# Reading a Mixed Surface: Side-Chain Substitutions in a Helical Binder for a Plastocyanin-like Domain

How does a small protein grip a surface that is oily in one place and polar in the next? This site sets leucine, methionine and phenylalanine beside histidines, an arginine and tryptophans. A binder must cover the oily part without stranding the polar groups. The target is a plastocyanin-like domain-containing protein from Alphaproteobacteria. The binder has 70 residues, and its second and third helices face the target.

Every structure and ranking here is computed, not measured, and whether any design really binds is unknown.

Target sequence: MVAANAVDLSLETSLSAAKPLGLRDADITIPLRLGGDMNQYVWSLNGSTWPNPDVLMIKAGQRVVIDMTNHSMMSHPMHLHGHAFQVVAINGQTLNGAVRDTVLVPPMGGVRIAFDADNQGRWALHCHNLFHMMSGMMTEVRYAGVV

Starting design: DFHERARSLEERLKKAKTPEEIKALAQEIEDLEEEIIEAYFRSTDEGAFDDIFKQLKTVVMILMEAIKNQ

This is the structural model for those sequences.
């Protein structure tokens, strides 16, 4: 198997949103630590693994920021269901980035995403790499009042 | 039905011989995975999904081996 290519973020940093989110302070900023152990092949979010995740609680009407930090040597394409988000920082560099539903978090790096909590429900947030997701890298974004 | 789709993918993956076949099957597996996740998060009976997640994990492990052996 060919080793994974180095993460190239130059395209992501050059993009701008066609329809950016309006300017607004975050109502909540949620840390999401991407962790893992290549030797045991376990991939975690905030130290927890699917099916026992650290559920991310939000409230309808909030501007939500998720501050993803990758504490592993693998890139992780992180995918959020039910919402489009704007990439608002990469490795500490603030930007008015693309609106999308998936973003690559580089090894030992960080990506901050923002979205508006306008779609009540329970929603998956997971690594889009099949192997990482099935090895624990999925959590839930849950709106308050949803069981 | 999710179980039948997973069984079909497993069988087809064991017979796949080219990188192109494996790539196409990987995409189908990704599509199935997303459908299962969507159904799971809309369900009130999470335990009903234990077997299909186990089956999906089996298919994903077979995919990993297929890619490794290219």
């Amino acid at each position: 198997m060919v080793a994974a290519n180095a993460v190239d973020l130059s395209l992501e940093t050059s993009l701008s949103a066609a329809k950016p989110l309006g300017l607004r302070d975050a109502d909540i900023t949620i840390p999401l630590r991407l962790g893992g152990d290549m030797n045991q092949y376990v991939w975690s979010l905030n130290g927890s693994t699917w099916p026992n995740p650290d559920v991310l609680m939000i409230k309808a009407g909030q501007r939500v920021v998720i501050d993803m930090t990758n504490h592993s040597m693998m890139s992780h394409p992180m995918h959020l269901h039910g919402h489009a988000f704007q990439v608002v920082a990469i490795n500490g560099q603030t930007l008015n980035g693309a609106v999308r539903d998936t973003v690559l978090v580089p090894p030992m790096g960080g990506v901050r995403i923002a979205f508006d909590a306008d779609n009540q429900g329970r929603w998956a947030l997971h690594c889009h790499n099949l192997f990482h997701m099935m090895s624990g890298m999925m959590t839930e974004v849950r709106y308050a009042g949803v069981v | 039905d999710f179980h039948e789709r997973a069984r079909s993918l497993e069988e087809r993956l064991k017979k796949a011989k080219t990188p192109e076949e494996i790539k196409a099957l990987a995409q189908e597996i990704e599509d199935l995975e997303e459908e299962i996740i969507e159904a799971y998060f809309r369900s009130t009976d999470e335990g009903a999904f234990d077997d299909i997640f186990k089956q999906l994990k089996t298919v994903v492990m077979i995919l990993m081996e297929a890619i490794k052996n290219q």

The starting design is the first reference. Each trial makes one substitution in the current reference, and a variant that ranks higher in predicted binding replaces it.

## p.Phe41Tyr

What does a hydroxyl group do to the binder's Phe41, near the end of the second helix? The variant ranks far lower, so the reference stands. Phe41 lies against the target's Arg122, Trp123, Ala124, Met138 and Glu140; Tyr41 keeps all of these but Trp123. The added polar group may suit this closely packed spot poorly.

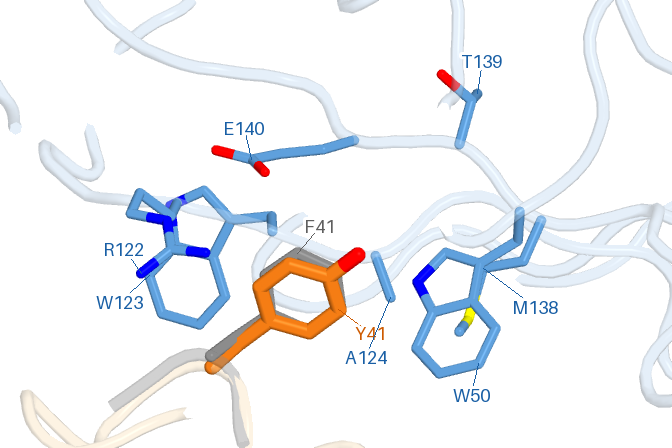
Close-up of p.Phe41Tyr, with the old side chain in gray, the new one in orange and target residues including Arg122, Trp123, Ala124 and Met138 in blue. Here and below, any dashes link polar atoms that lie close in one sampled model; the discussion ignores those that don't recur across predictions.

## p.Phe53Met

Can a flexible, sulfur-containing chain stand in for the aromatic ring of Phe53, on the third helix? It ranks lower, and the reference is kept. Phe53 rests on the target's Trp50, whereas Met53 turns to Met134. The binder's Phe49 picks up Trp50, while its Phe41 loses Met138. With several contacts shifting together, no single one explains the drop.

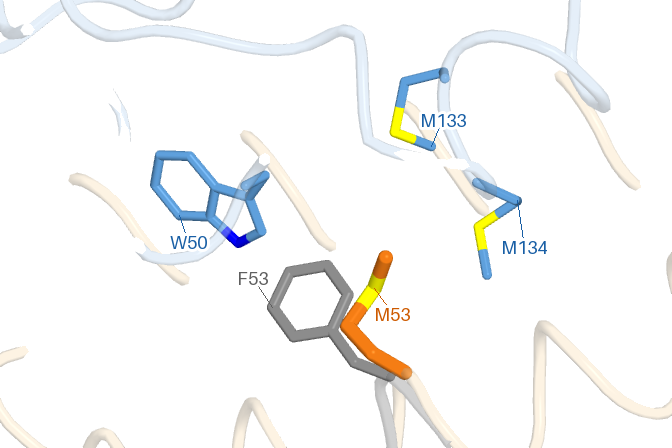
Close-up of p.Phe53Met with the target's Trp50, Met133 and Met134.

## p.Glu30Asn

How does the second helix fare when Glu30 becomes a shorter, uncharged asparagine? This one ranks lower and is not carried forward. Both side chains touch the target's Leu130, so the listed contacts do not account for the result. Lost length or lost charge could each be involved.

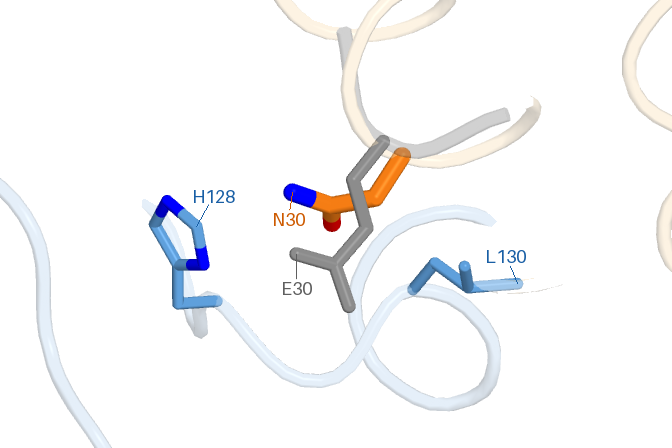
Close-up of p.Glu30Asn with the target's His128 and Leu130.

## p.Met64Lys

What if Met64, on the third helix, gains a positive charge? The variant ranks higher and becomes the new reference. Lys64 touches the same target residues as Met64 did, Tyr41 and Phe131, so the contacts alone do not explain the gain. One inference is that lysine's long carbon chain preserves the greasy contact while its charged end favors water.

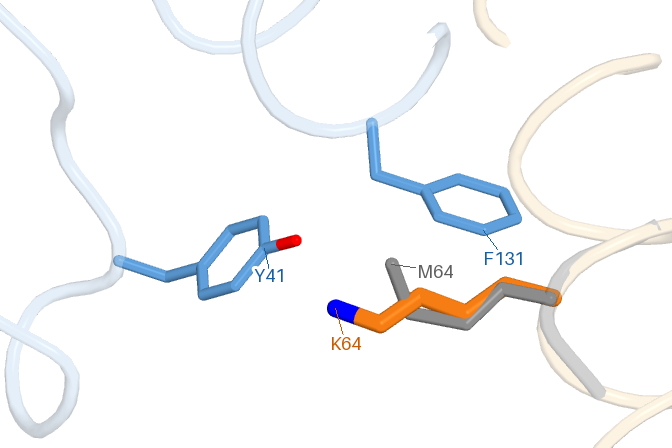
Close-up of p.Met64Lys with the target's Tyr41 and Phe131.

## p.Glu30Gln

Glutamine is as long as glutamate but carries no charge; what does it do at position 30? It ranks about level, and the reference, now with Lys64, stays. Glu30's contact with the target's Leu130 gives way to a hydrogen bond from the Gln30 side chain to the backbone of His128. Since this neutral residue costs little, the shorter chain may be what hurts asparagine here.

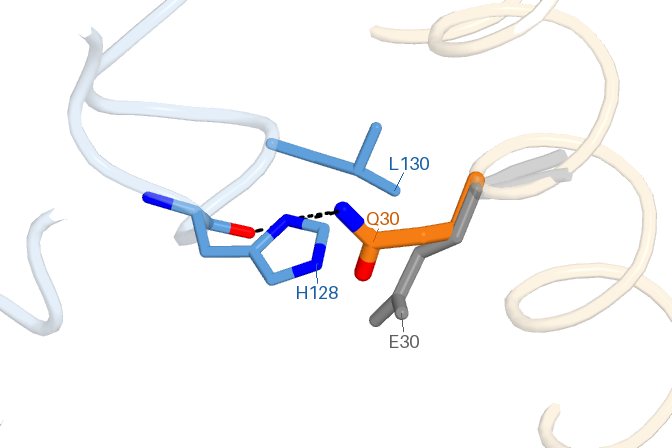
Close-up of p.Glu30Gln with the target's His128 and Leu130.

## p.Glu46His

Near the start of the third helix, can histidine replace the acidic Glu46? The substitution ranks lower and is set aside. Glu46 forms a salt bridge with the target's Arg122; His46 makes a hydrogen bond to it instead. Histidine is mostly uncharged at neutral pH, so a weaker attraction to the arginine is a likely reason.

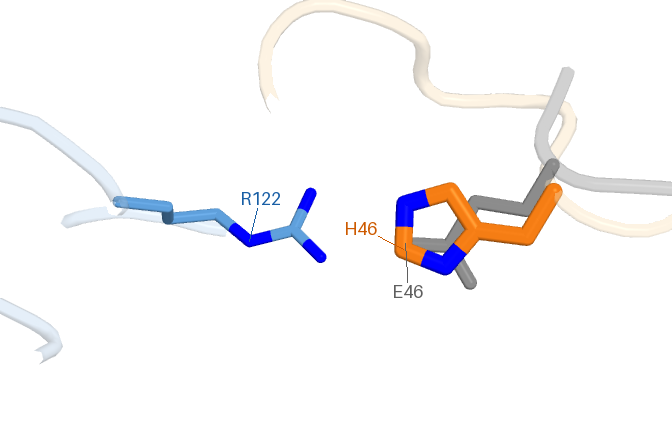
Close-up of p.Glu46His with the target's Arg122.

## p.Arg42Lys

Does it matter which positively charged residue sits at position 42, at the end of the second helix? The two rank about level, so the reference does not change. The Arg42 side chain hydrogen-bonds to the backbone of the target's Arg122 and lies against Trp123, while Lys42 holds neither contact reliably. The binder's Glu38 also loses its hydrogen bond to His81. These contacts may add little to the predicted binding.

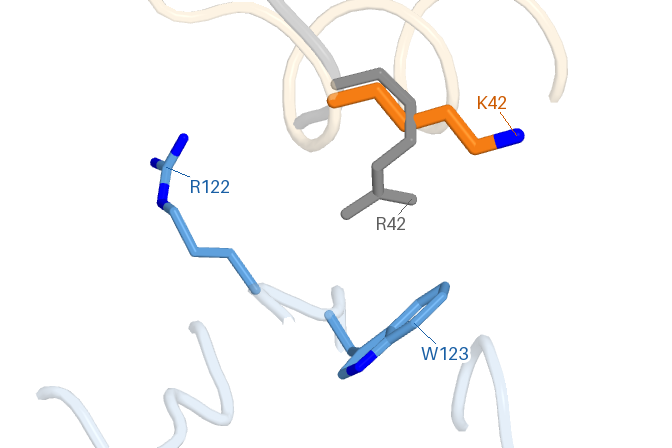
Close-up of p.Arg42Lys with the target's Arg122 and Trp123.

## p.Leu63Ala

How much does the bulk of Leu63, on the third helix, contribute? Alanine ranks far lower here, and leucine is retained. Leu63 sits against the target's Phe131, which the small Ala63 hardly reaches. The likely cost is buried oily surface.

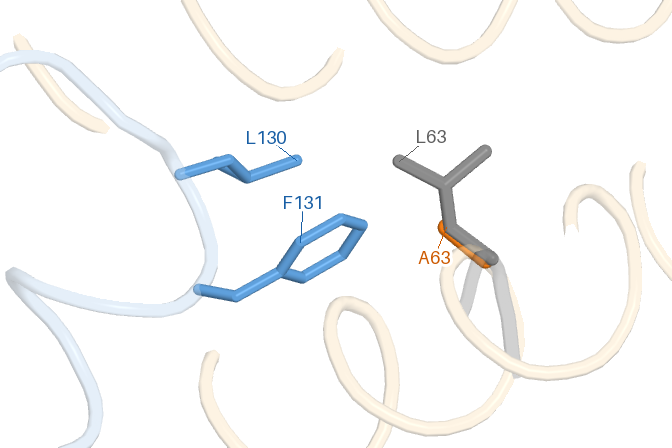
Close-up of p.Leu63Ala with the target's Leu130 and Phe131.

## p.Phe41Trp

What does a still larger aromatic residue do at position 41? Tryptophan ranks far lower, leaving the reference in place. No reliable placement against the target is predicted for this variant, so its contacts cannot be compared with those of Phe41. Tyrosine and tryptophan are both bigger than phenylalanine, and the site may have no room for the extra atoms.

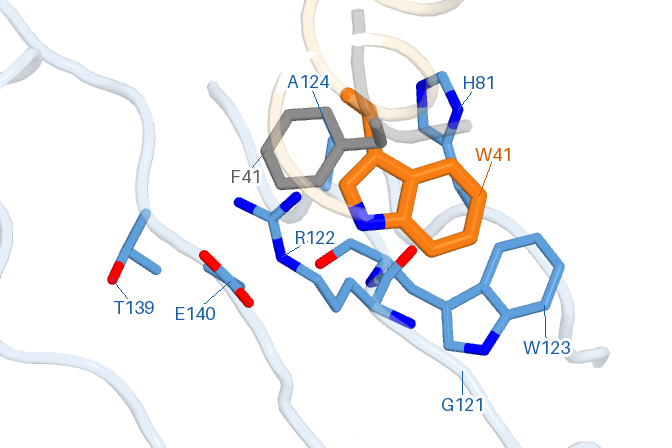
Close-up of p.Phe41Trp, with the variant laid onto the earlier design's pose, beside target residues including Arg122, Trp123 and Ala124.

## p.Glu38Met

Can an oily side chain replace the charged Glu38 in the second helix? The variant ranks far lower and is dropped. Glu38 lies against the target's His81 and hydrogen-bonds to it; Met38 only grazes that histidine. Losing a polar partner for His81 is a plausible cause.

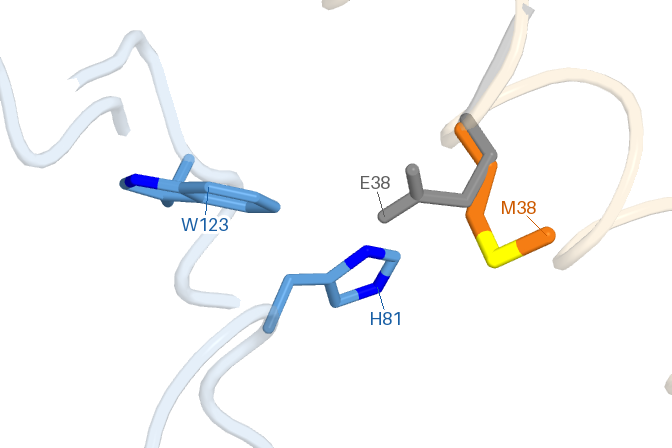
Close-up of p.Glu38Met with the target's His81 and Trp123.

## p.Glu38Leu

Does a more compact oily residue behave differently at position 38? Leucine also ranks far lower, and Glu38 remains. Unlike methionine, Leu38 keeps firm contact with the target's His81, but it cannot offer a hydrogen bond. Touching the histidine is apparently not enough, which again points to polarity.

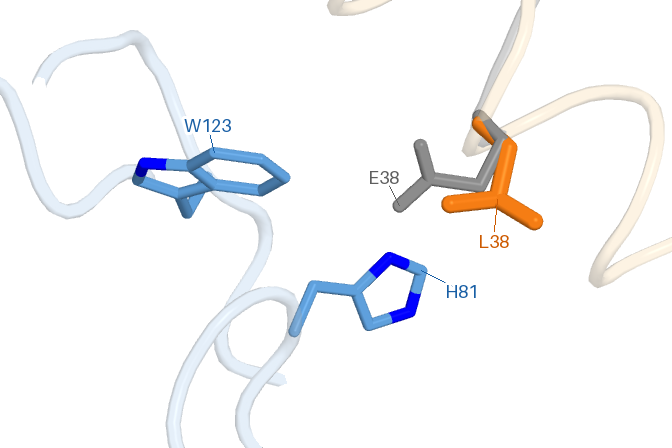
Close-up of p.Glu38Leu with the target's His81 and Trp123.

## p.Glu33Ala

What follows when Glu33, on the second helix, is cut back to a small, neutral alanine? The variant ranks higher and becomes the reference, carrying both Lys64 and Ala33. Glu33 lies against the target's Leu130 and Met133, and Ala33 makes only slight contact with them. The binder's Glu30 and Phe41 also lose contacts, with Leu130 and Met138 respectively. Fewer contacts yet a higher rank suggests that an acidic group is poorly placed beside these oily residues.

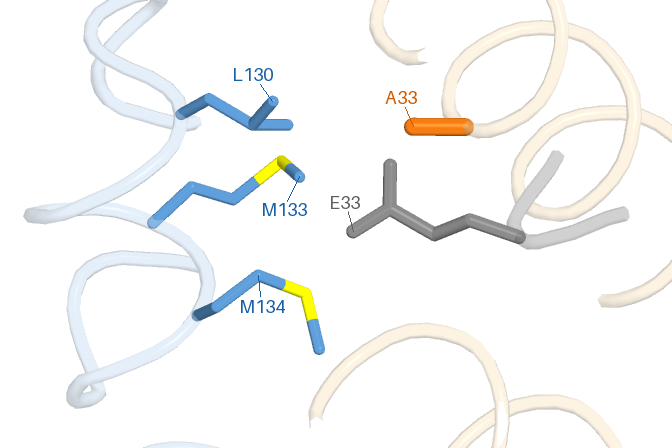
Close-up of p.Glu33Ala with the target's Leu130, Met133 and Met134.

## p.Gln27Ile

Would an oily residue at position 27, on the second helix, find something to hold? It ranks about level, and the reference is unchanged. Neither Gln27 nor Ile27 has a lasting contact with the target, which fits the small effect.

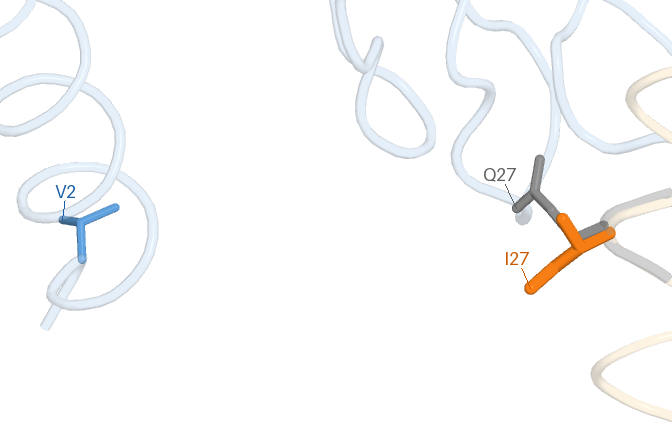
Close-up of p.Gln27Ile with the target's Val2.

## p.Arg42Met

What if position 42 gives up its charge but keeps a long chain? Methionine ranks about level, so Arg42 stays. In this reference Arg42 makes only marginal contact with the target's Trp123, and Met42 makes none that lasts. The binder's Glu30 regains Leu130, with no clear benefit.

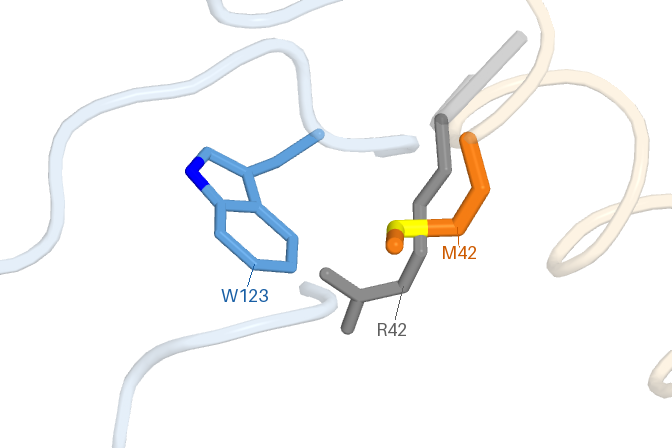
Close-up of p.Arg42Met with the target's Trp123.

## p.Glu30Arg

Can position 30 accept a reversal of charge? Arginine ranks about level and is not adopted. Glu30 and Arg30 each make only slight contact with the target's Leu130. The sign of the charge seems to matter little here, which makes asparagine's short chain the likelier reason for its lower rank.

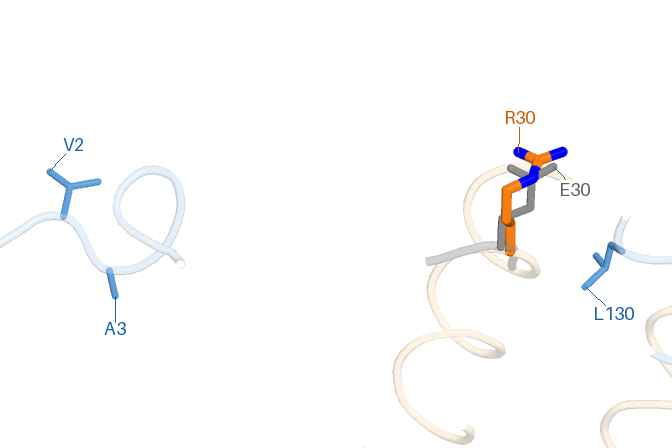
Close-up of p.Glu30Arg with the target's Val2, Ala3 and Leu130.

## p.Asp51Gly

Glycine often loosens helices; what does it do at position 51, in the third? The variant ranks about level, and Asp51 is kept. Neither residue has a lasting contact with the target, so the interface has little reason to respond.

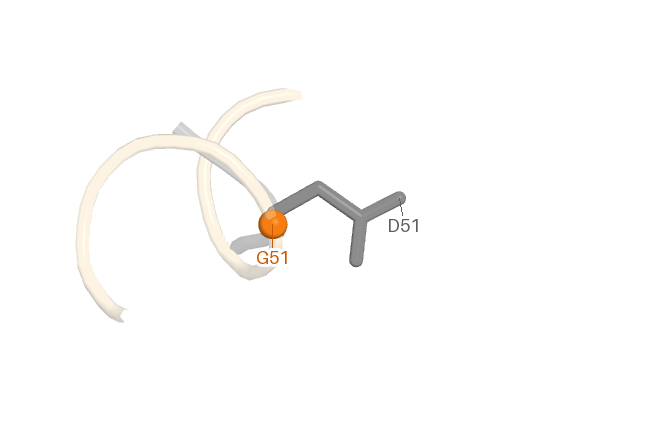
Close-up of p.Asp51Gly, where no target residue is close enough to be drawn.

## p.Ile29Phe

Does a larger, aromatic side chain improve on Ile29, in the second helix? It ranks lower, and isoleucine stays. Ile29 rests on the target's Leu130; Phe29 does too and adds Met134, while the binder's Glu30 also gains Leu130. The contacts do not explain the drop, though the bulkier ring may fit less comfortably.

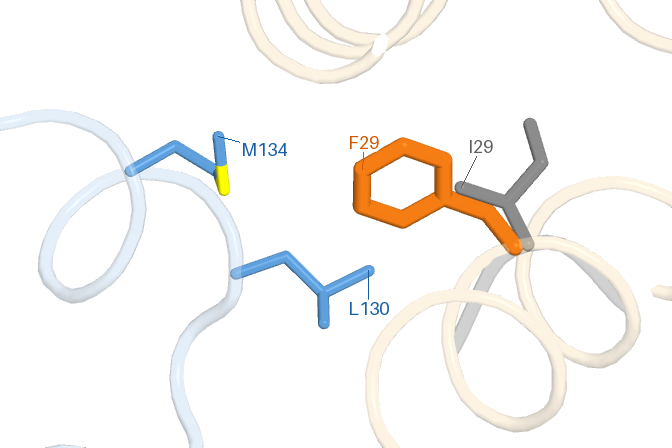
Close-up of p.Ile29Phe with the target's Leu130 and Met134.

## p.Arg42Gly

What is left at position 42 with no side chain at all? Glycine ranks about level, and the reference holds. The marginal contact between Arg42 and the target's Trp123 disappears. Lysine, methionine and glycine all leave the prediction nearly unchanged, so this side chain appears to contribute little.

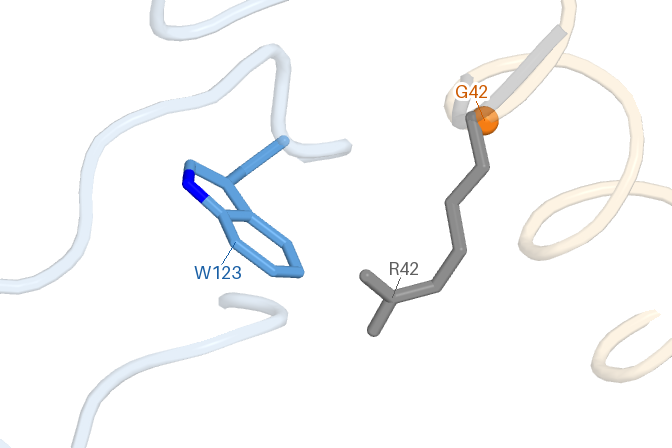
Close-up of p.Arg42Gly with the target's Trp123.

## p.Leu63Phe

How does position 63 take a large aromatic ring? Phenylalanine ranks about level, so Leu63 remains. Both side chains lie against the target's Phe131. The binder's Glu30 gains Leu130, and its Arg42 side chain hydrogen-bonds to the backbone of Arg122, without a clear advantage. Beside the alanine result, this suggests that the position needs oily bulk more than one exact shape.

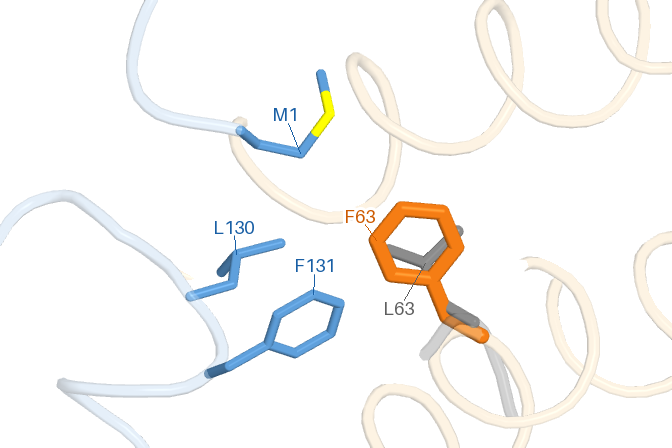
Close-up of p.Leu63Phe with the target's Met1, Leu130 and Phe131.

## The final design

The best design overall is the last reference, which carries p.Met64Lys and p.Glu33Ala. It ranks far higher than the starting design in predicted binding.

Final design: DFHERARSLEERLKKAKTPEEIKALAQEIEDLAEEIIEAYFRSTDEGAFDDIFKQLKTVVMILKEAIKNQ

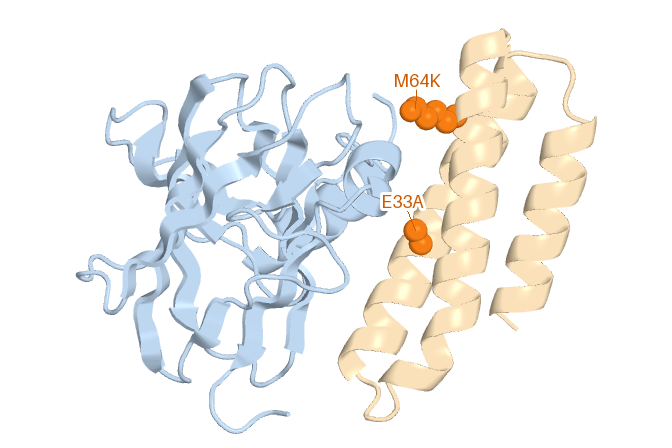
The whole final complex, with the target in pale blue, the binder in pale orange and the side chains that differ from the start as orange spheres.

## What this target wants from a binder

The predictions favor a binder that matches the surface patch by patch. Around the target's Phe131, they favor oily bulk at position 63, where leucine and phenylalanine serve equally and alanine is too small. Nearby, lysine at 64 is preferred to methionine, so a long chain with a charged end can suit the edge of an oily patch.

Beside Leu130 and Met133, small, neutral alanine at 33 is favored over glutamate. Isoleucine at 29 is preferred to phenylalanine, though the contacts do not show why. Position 30 accepts glutamate, glutamine or arginine, but not the shorter asparagine.

The polar side of the site asks for acids. Glutamate at 46 pairs with Arg122 better than histidine does. Glutamate at 38 is strongly favored over methionine and leucine beside His81, although its hydrogen bond there is not present in every model, so the exact reason stays open.

Phenylalanine at 41 is the most exacting choice: tyrosine and tryptophan both rank far lower. Phenylalanine at 53 is also preferred to methionine, for less certain reasons. Positions 27, 42 and 51 tolerate every change tried, so they offer freedom to adjust other properties.

What to avoid, then, is extra size at 41, lost bulk at 63, oily residues at 38, and the assumption that more contacts mean stronger predicted binding: p.Glu33Ala loses contacts and ranks higher, while p.Ile29Phe gains them and ranks lower.